A binder for this site on a Flavobacterium tetratricopeptide repeat protein has to cover exposed hydrophobic side chains while accommodating the amides and charged groups among them. Burying greasy surface is generally favorable, but a polar group that loses its water needs a new partner.

Target sequence: MFISFPVIEKSQNLTKNFNISNVEIFNNIAYNYEQLGNYNEAIFLLEKIVKKDPNRVVAWLNLADAQWGNDENKEAKVSYQKYISLMKSQNKDIKKIPQRVYERNK

Starting binder sequence: VEEIELSSGMSKEEGIAALYEKISRLIDRLDEAFAAGESDAAIQEINNELTEVVKRLRRLLDADDDDDD

This is the structural model for those sequences.
Amino acid sequence: MFISFPVIEKSQNLTKNFNISNVEIFNNIAYNYEQLGNYNEAIFLLEKIVKKDPNRVVAWLNLADAQWGNDENKEAKVSYQKYISLMKSQNKDIKKIPQRVYERNK
Amino acid sequence: VEEIELSSGMSKEEGIAALYEKISRLIDRLDEAFAAGESDAAIQEINNELTEVVKRLRRLLDADDDDDD
Repeated sequence: MFISFPVIEKSQNLTKNFNISNVEIFNNIAYNYEQLGNYNEAIFLLEKIVKKDPNRVVAWLNLADAQWGNDENKEAKVSYQKYISLMKSQNKDIKKIPQRVYERNK
Repeated sequence: VEEIELSSGMSKEEGIAALYEKISRLIDRLDEAFAAGESDAAIQEINNELTEVVKRLRRLLDADDDDDD
């Protein structure tokens, strides 16, 4: 029988191939995992991404969203605060900050 | 090429299971592409398809009432 949900094991295999040149690809993969409700897997990838590329603004937002979905509220608040800080320091349009970032960062 | 998501007669549960199976195959293709040393462009194309399948799955999971576009 071939119907299975091996997504967790496969996501761990993909992280073996992570490197700095693939950061955008893995950020997109982690976003897809967050959308699937695979929060632990998304966080695992995103923590590696922000460690290697700590100024990648979208990765901090994605990490915060995954941490929030996984009930890691303290960690999510830290990641949202980092996202806001990078939006400002990189002169990004702060009007584009999603309202959930402010609501969850209380 | 089998297009599981094209069946209009499929139940919601069957559609969800079919999308998870397609996701599993796309993750296999990603792993194989990394192992083969394929270009970033080739890997990105596989992930673009994964993104589209994930969007369809999200619609099914969220669509208990006429889903918003």

The 69-residue minibinder meets the target with two helices. Each variant makes substitutions in the current lead, the best binder so far. All structures and effects on binding come from computational prediction, and none is measured.

## Variant 1: L50Y

Leu50, in binder helix 2, only grazes target Asn32. If the binder takes on L50Y, its engagement with the target will likely be preserved. Tyr50 rests against target Ile29 and Asn32, and binder Phe34 reaches target Asn22, but binder Asp40 leaves target Ile25. These changes may cancel, and the starting design remains the current lead.

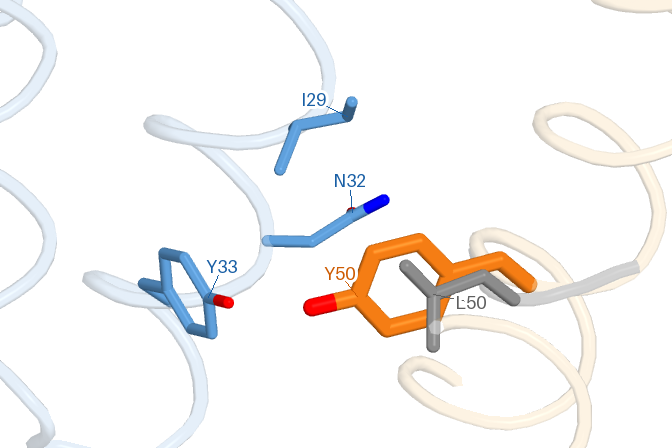
L50Y with target Ile29, Asn32 and Tyr33, showing the old side chain in gray, the new in orange and target residues in blue. Only one of the repeated predictions is pictured each time, with dashes for its possible hydrogen bonds; the text follows the consensus of the predictions, so the two can differ.

## Variant 2: L30Y and D31M

In helix 1, Leu30 contacts target Ile29, while Asp31 brushes target Asn13, Leu14 and Asn17. The bottom line on L30Y with D31M is poorer predicted binding. The binder cannot be placed reliably. Tyrosine may crowd the leucine's space, but either substitution could be responsible, and neither is kept.

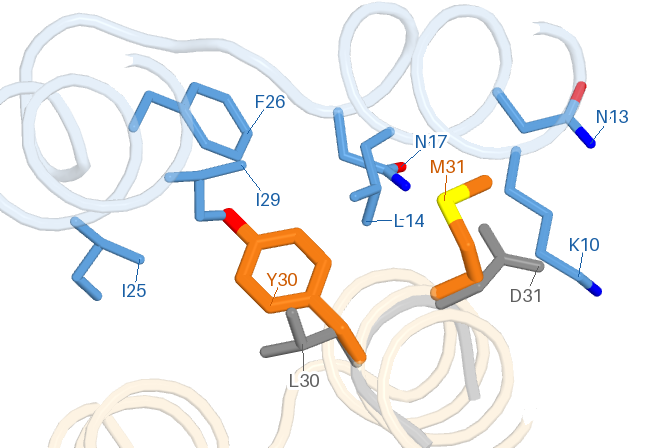
L30Y and D31M laid onto the earlier pose, with target residues including Asn13, Leu14, Asn17 and Ile29.

## Variant 3: T51V

Thr51, in helix 2, hydrogen bonds to target Asn32. Under T51V, predicted affinity moves downward, and the pose becomes uncertain. Valine has nearly threonine's shape but lacks its hydroxyl, which suggests that the hydrogen bond matters. Thr51 stays.

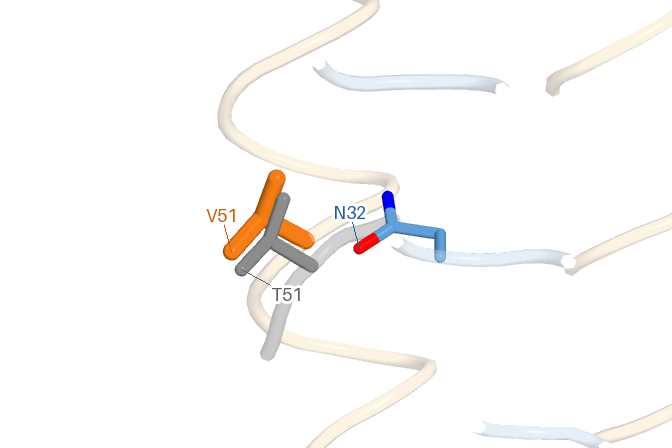
T51V beside target Asn32.

## Variant 4: F34L and D40E

Phe34, in helix 1, lies against target Leu14, Asn17 and Phe26, and Asp40, in helix 2, against target Ile25. With F34L and D40E together, predicted binding holds. Leu34 retains target Asn17 and Phe26, while Glu40 finds no lasting partner. Binder Ile27 and Asn47 gain target Leu14 and Ile25 respectively, perhaps compensating. The current lead is unchanged.

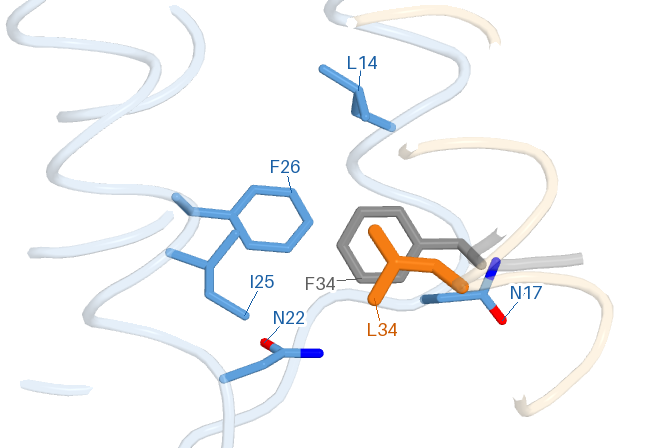
F34L with target Leu14, Asn17, Asn22, Ile25 and Phe26.

## Variant 5: D40W

Tryptophan replaces binder Asp40, which touches target Ile25. With D40W, engagement will likely stay about the same. Trp40 spreads across target Asn17, Asn22, Ile25 and Phe26, but the pose shifts: binder Tyr20 leaves target Phe5, and binder Asp28 loses its salt bridge to target Lys10. Distant losses seem to offset the local gain, and the substitution is not kept.

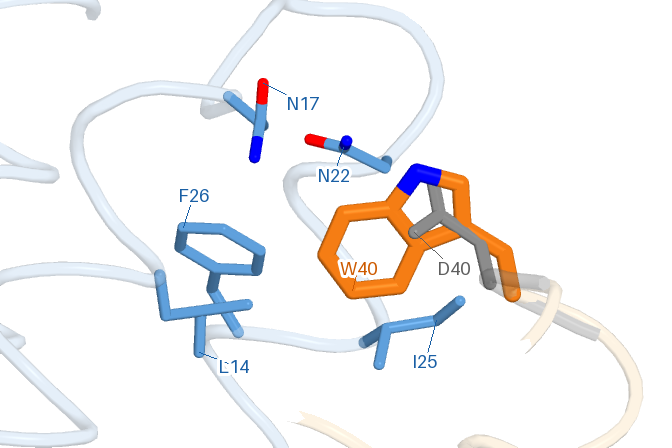
D40W with target Asn17, Asn22, Ile25 and Phe26, the old binder laid onto the new pose.

## Variant 6: V54E

Val54, in helix 2, sits against target Asn32 and Leu36. The bottom line on V54E is that predicted binding is about unaffected. No dependable pose emerges, however, so contacts cannot explain this apparent tolerance of a charge. Val54 stays.

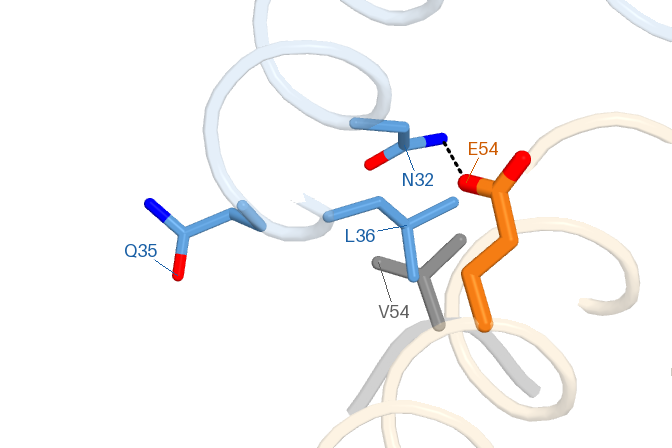
V54E with target Asn32, Gln35 and Leu36.

## Variant 7: F34L

Binder Phe34, which contacts target Leu14, Asn17 and Phe26, now changes alone. Under F34L, predicted affinity moves upward. Leu34 keeps those partners and adds a backbone hydrogen bond to target Asn17, so a smaller side chain may let the helix settle more snugly. The comparison also suggests that D40E masked this benefit in variant 4. F34L enters the current lead.

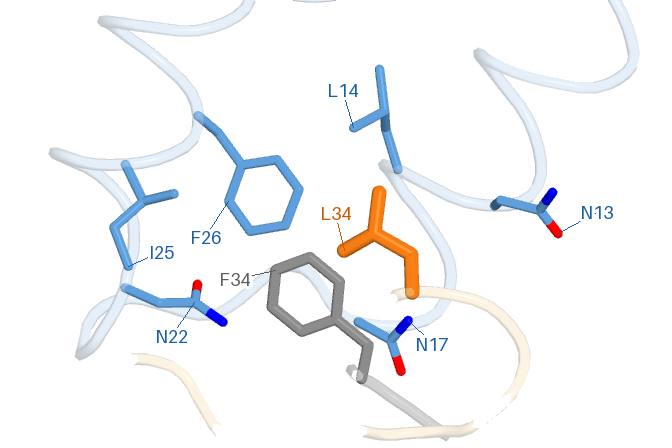
F34L among target residues including Leu14, Asn17 and Phe26.

## Variant 8: L50Y

In the current lead, binder Leu50 rests on target Asn32. When L50Y is made here, predicted binding worsens. Tyr50 again meets target Ile29 and Asn32, but the binder shifts, its Tyr20 losing target Ile3 and its Ile23 losing target Phe5 and Leu36. In this background, fitting the ring apparently costs too much along helix 1. Leu50 stays.

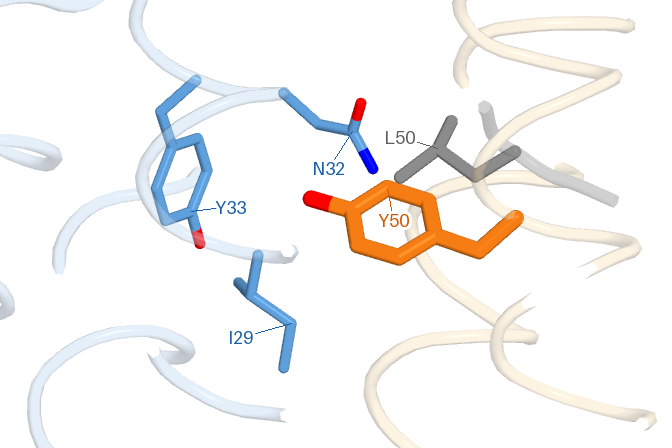
L50Y with target Ile29, Asn32 and Tyr33.

## Variant 9: D31W and R58E

Asp31, in helix 1, now touches target Lys10, while Arg58, in helix 2, skims target Gln35. If the binder takes on D31W and R58E, engagement will likely be severely impaired. The pose is unresolved. Added bulk near the lysine or the charge reversal could be to blame, and both substitutions are dropped.

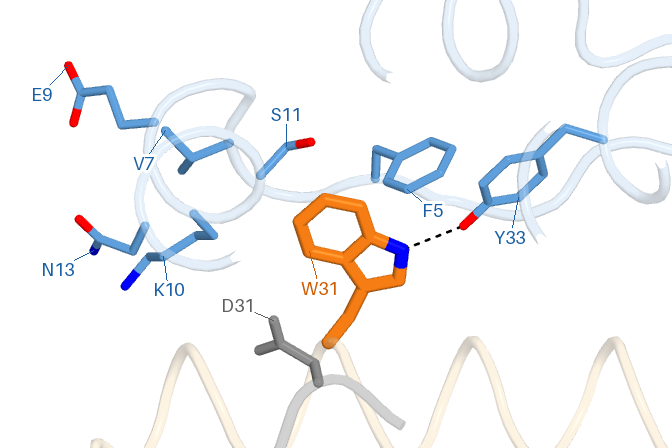
D31W among target residues including Lys10, Asn13 and Tyr33.

## Variant 10: S24D and L50Y

Ser24, in helix 1, makes glancing contact with target Phe5, and binder Leu50 meets target Asn32. The bottom line on S24D with L50Y is improved predicted binding. In a shifted pose, Asp24 forms a salt bridge with target Lys10, Tyr50 covers target Ile29 and Asn32, and binder Ile43 and Asn47 gain target Ile25.

Only S24D separates this variant from variant 8, so the new charge pair plausibly drives the gain, at least alongside Tyr50. Both substitutions are carried forward.

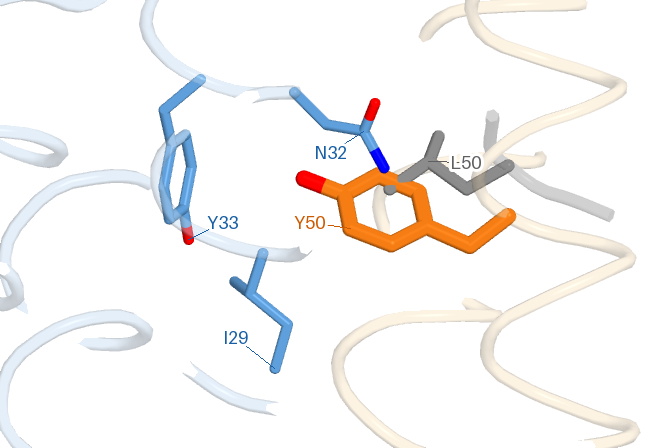
L50Y beside target Ile29, Asn32 and Tyr33.

## Variant 11: I43V, Q44R and D65P

Ile43 and Gln44, in helix 2, both touch target Ile25, while Asp65, in a binder loop, has no consistent target partner. Under I43V, Q44R and D65P, predicted affinity rises. Val43 keeps target Ile25, Arg44 forms a salt bridge with target Glu24, and Pro65 remains unengaged. The salt bridge is an appealing explanation, but no substitution is tested separately. All three join the current lead.

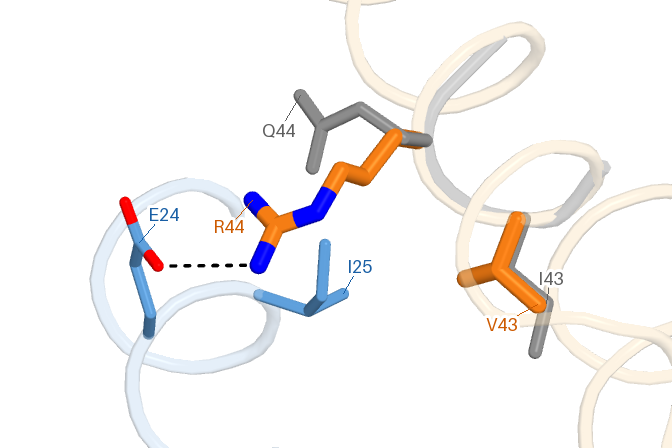
I43V and Q44R with target Glu24 and Ile25.

## Variant 12: N47K

Asn47, in helix 2, nestles against target Ile25 and Asn28, hydrogen bonding to the latter. With N47K, predicted binding worsens sharply, and no trustworthy pose remains. Long, charged lysine probably cannot reproduce the close fit of a short, neutral amide. Asn47 stays.

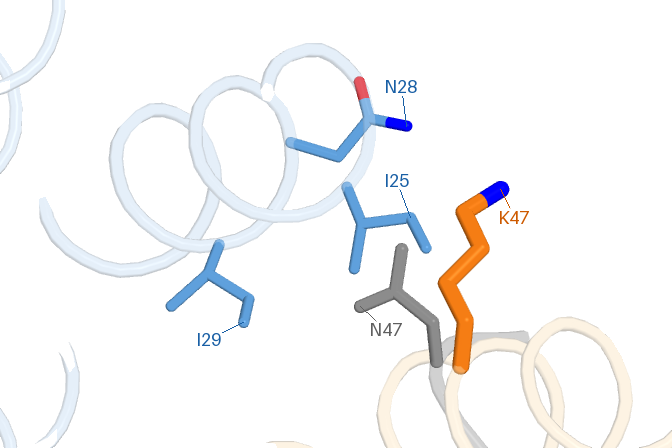
N47K with target Ile25, Asn28 and Ile29.

## Variant 13: D40L

Binder Asp40 now has no stable contact with the target. If the binder takes on D40L, engagement will likely be enhanced. Leu40 lies against target Asn22 and Ile25, binder Arg44 also reaches that isoleucine, and binder Arg58 hydrogen bonds to target Gln35. Leucine seems to offer hydrophobic cover that the acids lack, without the displacement seen with tryptophan in an earlier background. D40L is carried forward.

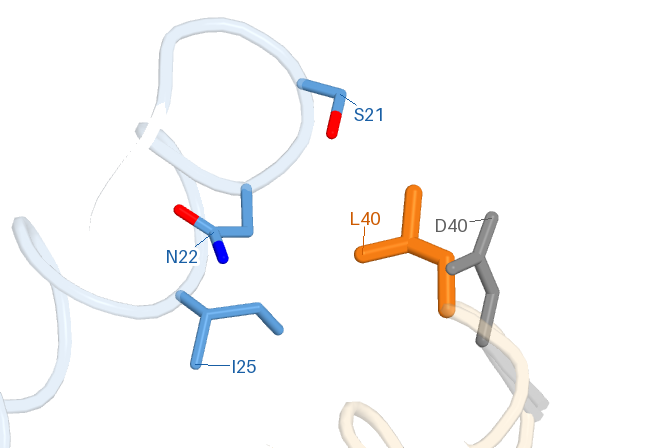
D40L with target Ser21, Asn22 and Ile25.

## Variant 14: I27W, A35K and R58V

In helix 1, Ile27 contacts target Lys10 and Tyr33, and Ala35 grazes target Asn17. Binder Arg58 lies along target Gln35 and Leu36, hydrogen bonding to the glutamine. The bottom line on these substitutions is far poorer predicted binding. The binder's placement is uncertain. Crowding by Trp27, the added lysine or the missing arginine could each contribute, and none is kept.

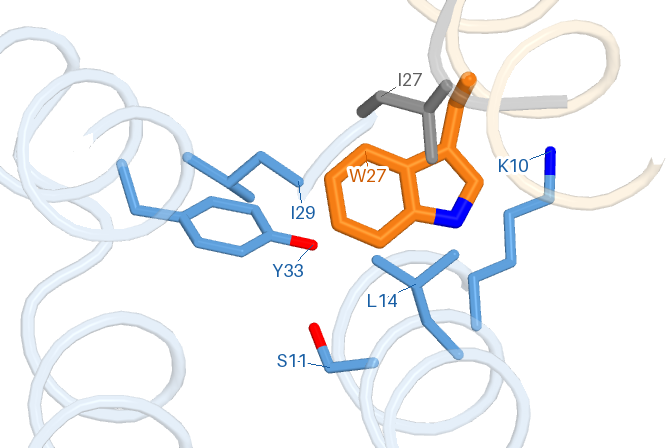
I27W among target residues including Lys10, Leu14 and Tyr33.

## Variant 15: T51V

Binder Thr51 still hydrogen bonds to target Asn32. Under T51V, predicted affinity moves steeply downward. Val51 only brushes the asparagine and cannot bond to its amide. A loss in two different backgrounds strengthens the inference that the hydroxyl matters, and Thr51 is retained.

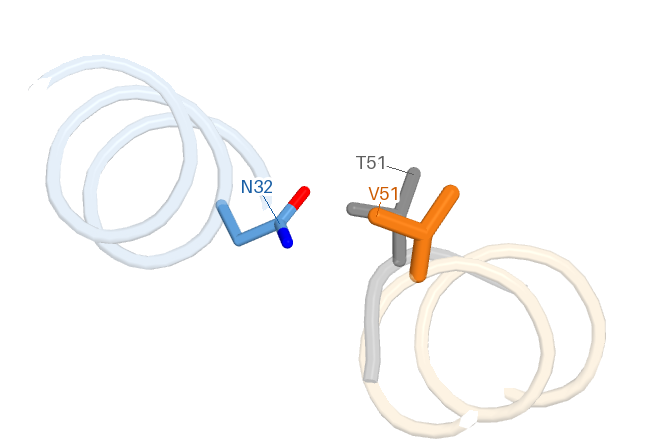
T51V next to target Asn32.

## Variant 16: N47K and R58E

Binder Asn47 now rests on target Ile25 and hydrogen bonds to its backbone. Binder Arg58 bonds to target Gln35 and touches target Leu36. With N47K and R58E, predicted binding worsens greatly, and the pose is unreliable. N47K was already very damaging alone, so this says little about Glu58. Neither is adopted.

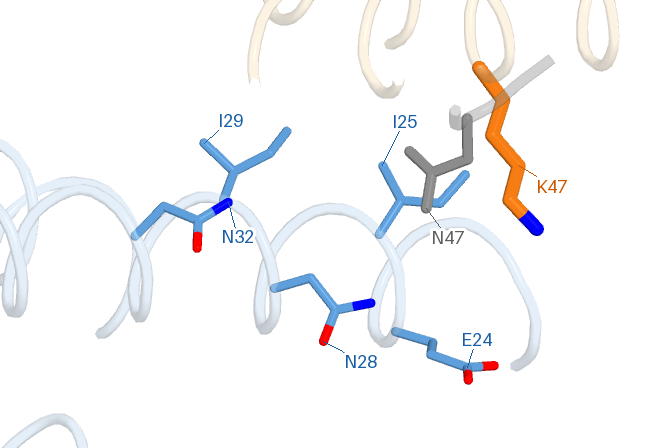
N47K among target residues including Glu24, Ile25 and Asn28.

## What this target wants

The best design is variant 13, which carries S24D, F34L, D40L, I43V, Q44R, L50Y and D65P. It is predicted to bind far better than the starting design, with a confidently modelled interface.

Final binder sequence: VEEIELSSGMSKEEGIAALYEKIDRLIDRLDEALAAGESLAAVREINNEYTEVVKRLRRLLDADPDDDD

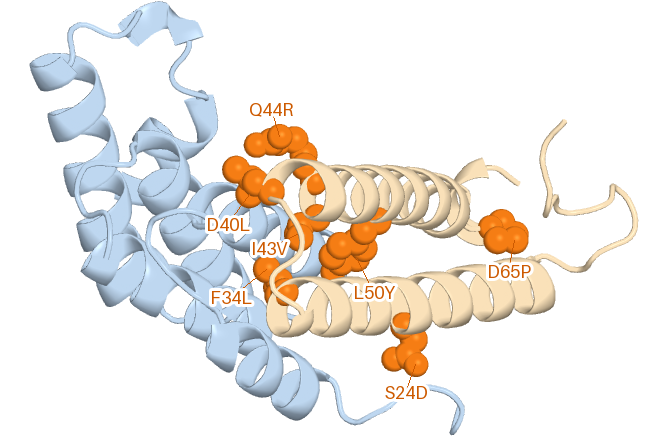
The whole final complex, with the target in pale blue, the binder in pale orange and side chains that differ from the start as orange spheres.

On binder helix 1, the predictions favor acids at positions 24 and 28 facing target Lys10, and aliphatic side chains at 27, 30 and 34 against target Tyr33, Ile29 and Phe26 respectively. On helix 2, they favor a medium-sized hydrophobic residue at 40, which joins binder Val43 over target Ile25. Compact hydrogen bonding residues appear especially important: binder Asn47 for the backbone of target Ile25, and binder Thr51 for target Asn32.

The favored design also pairs its Arg44 with target Glu24 and its Arg58 with target Gln35, though neither contribution is isolated. Its Val54 and Leu57 cover target Leu36, and its Tyr50 covers target Ile29 but shows no benefit alone.

The predictions argue against removing the hydroxyl at binder position 51 or placing lysine at 47. Large aromatics at 27, 30 and 31 and replacements for Arg58 also warrant caution, although they fare poorly only in combinations and are never tested singly.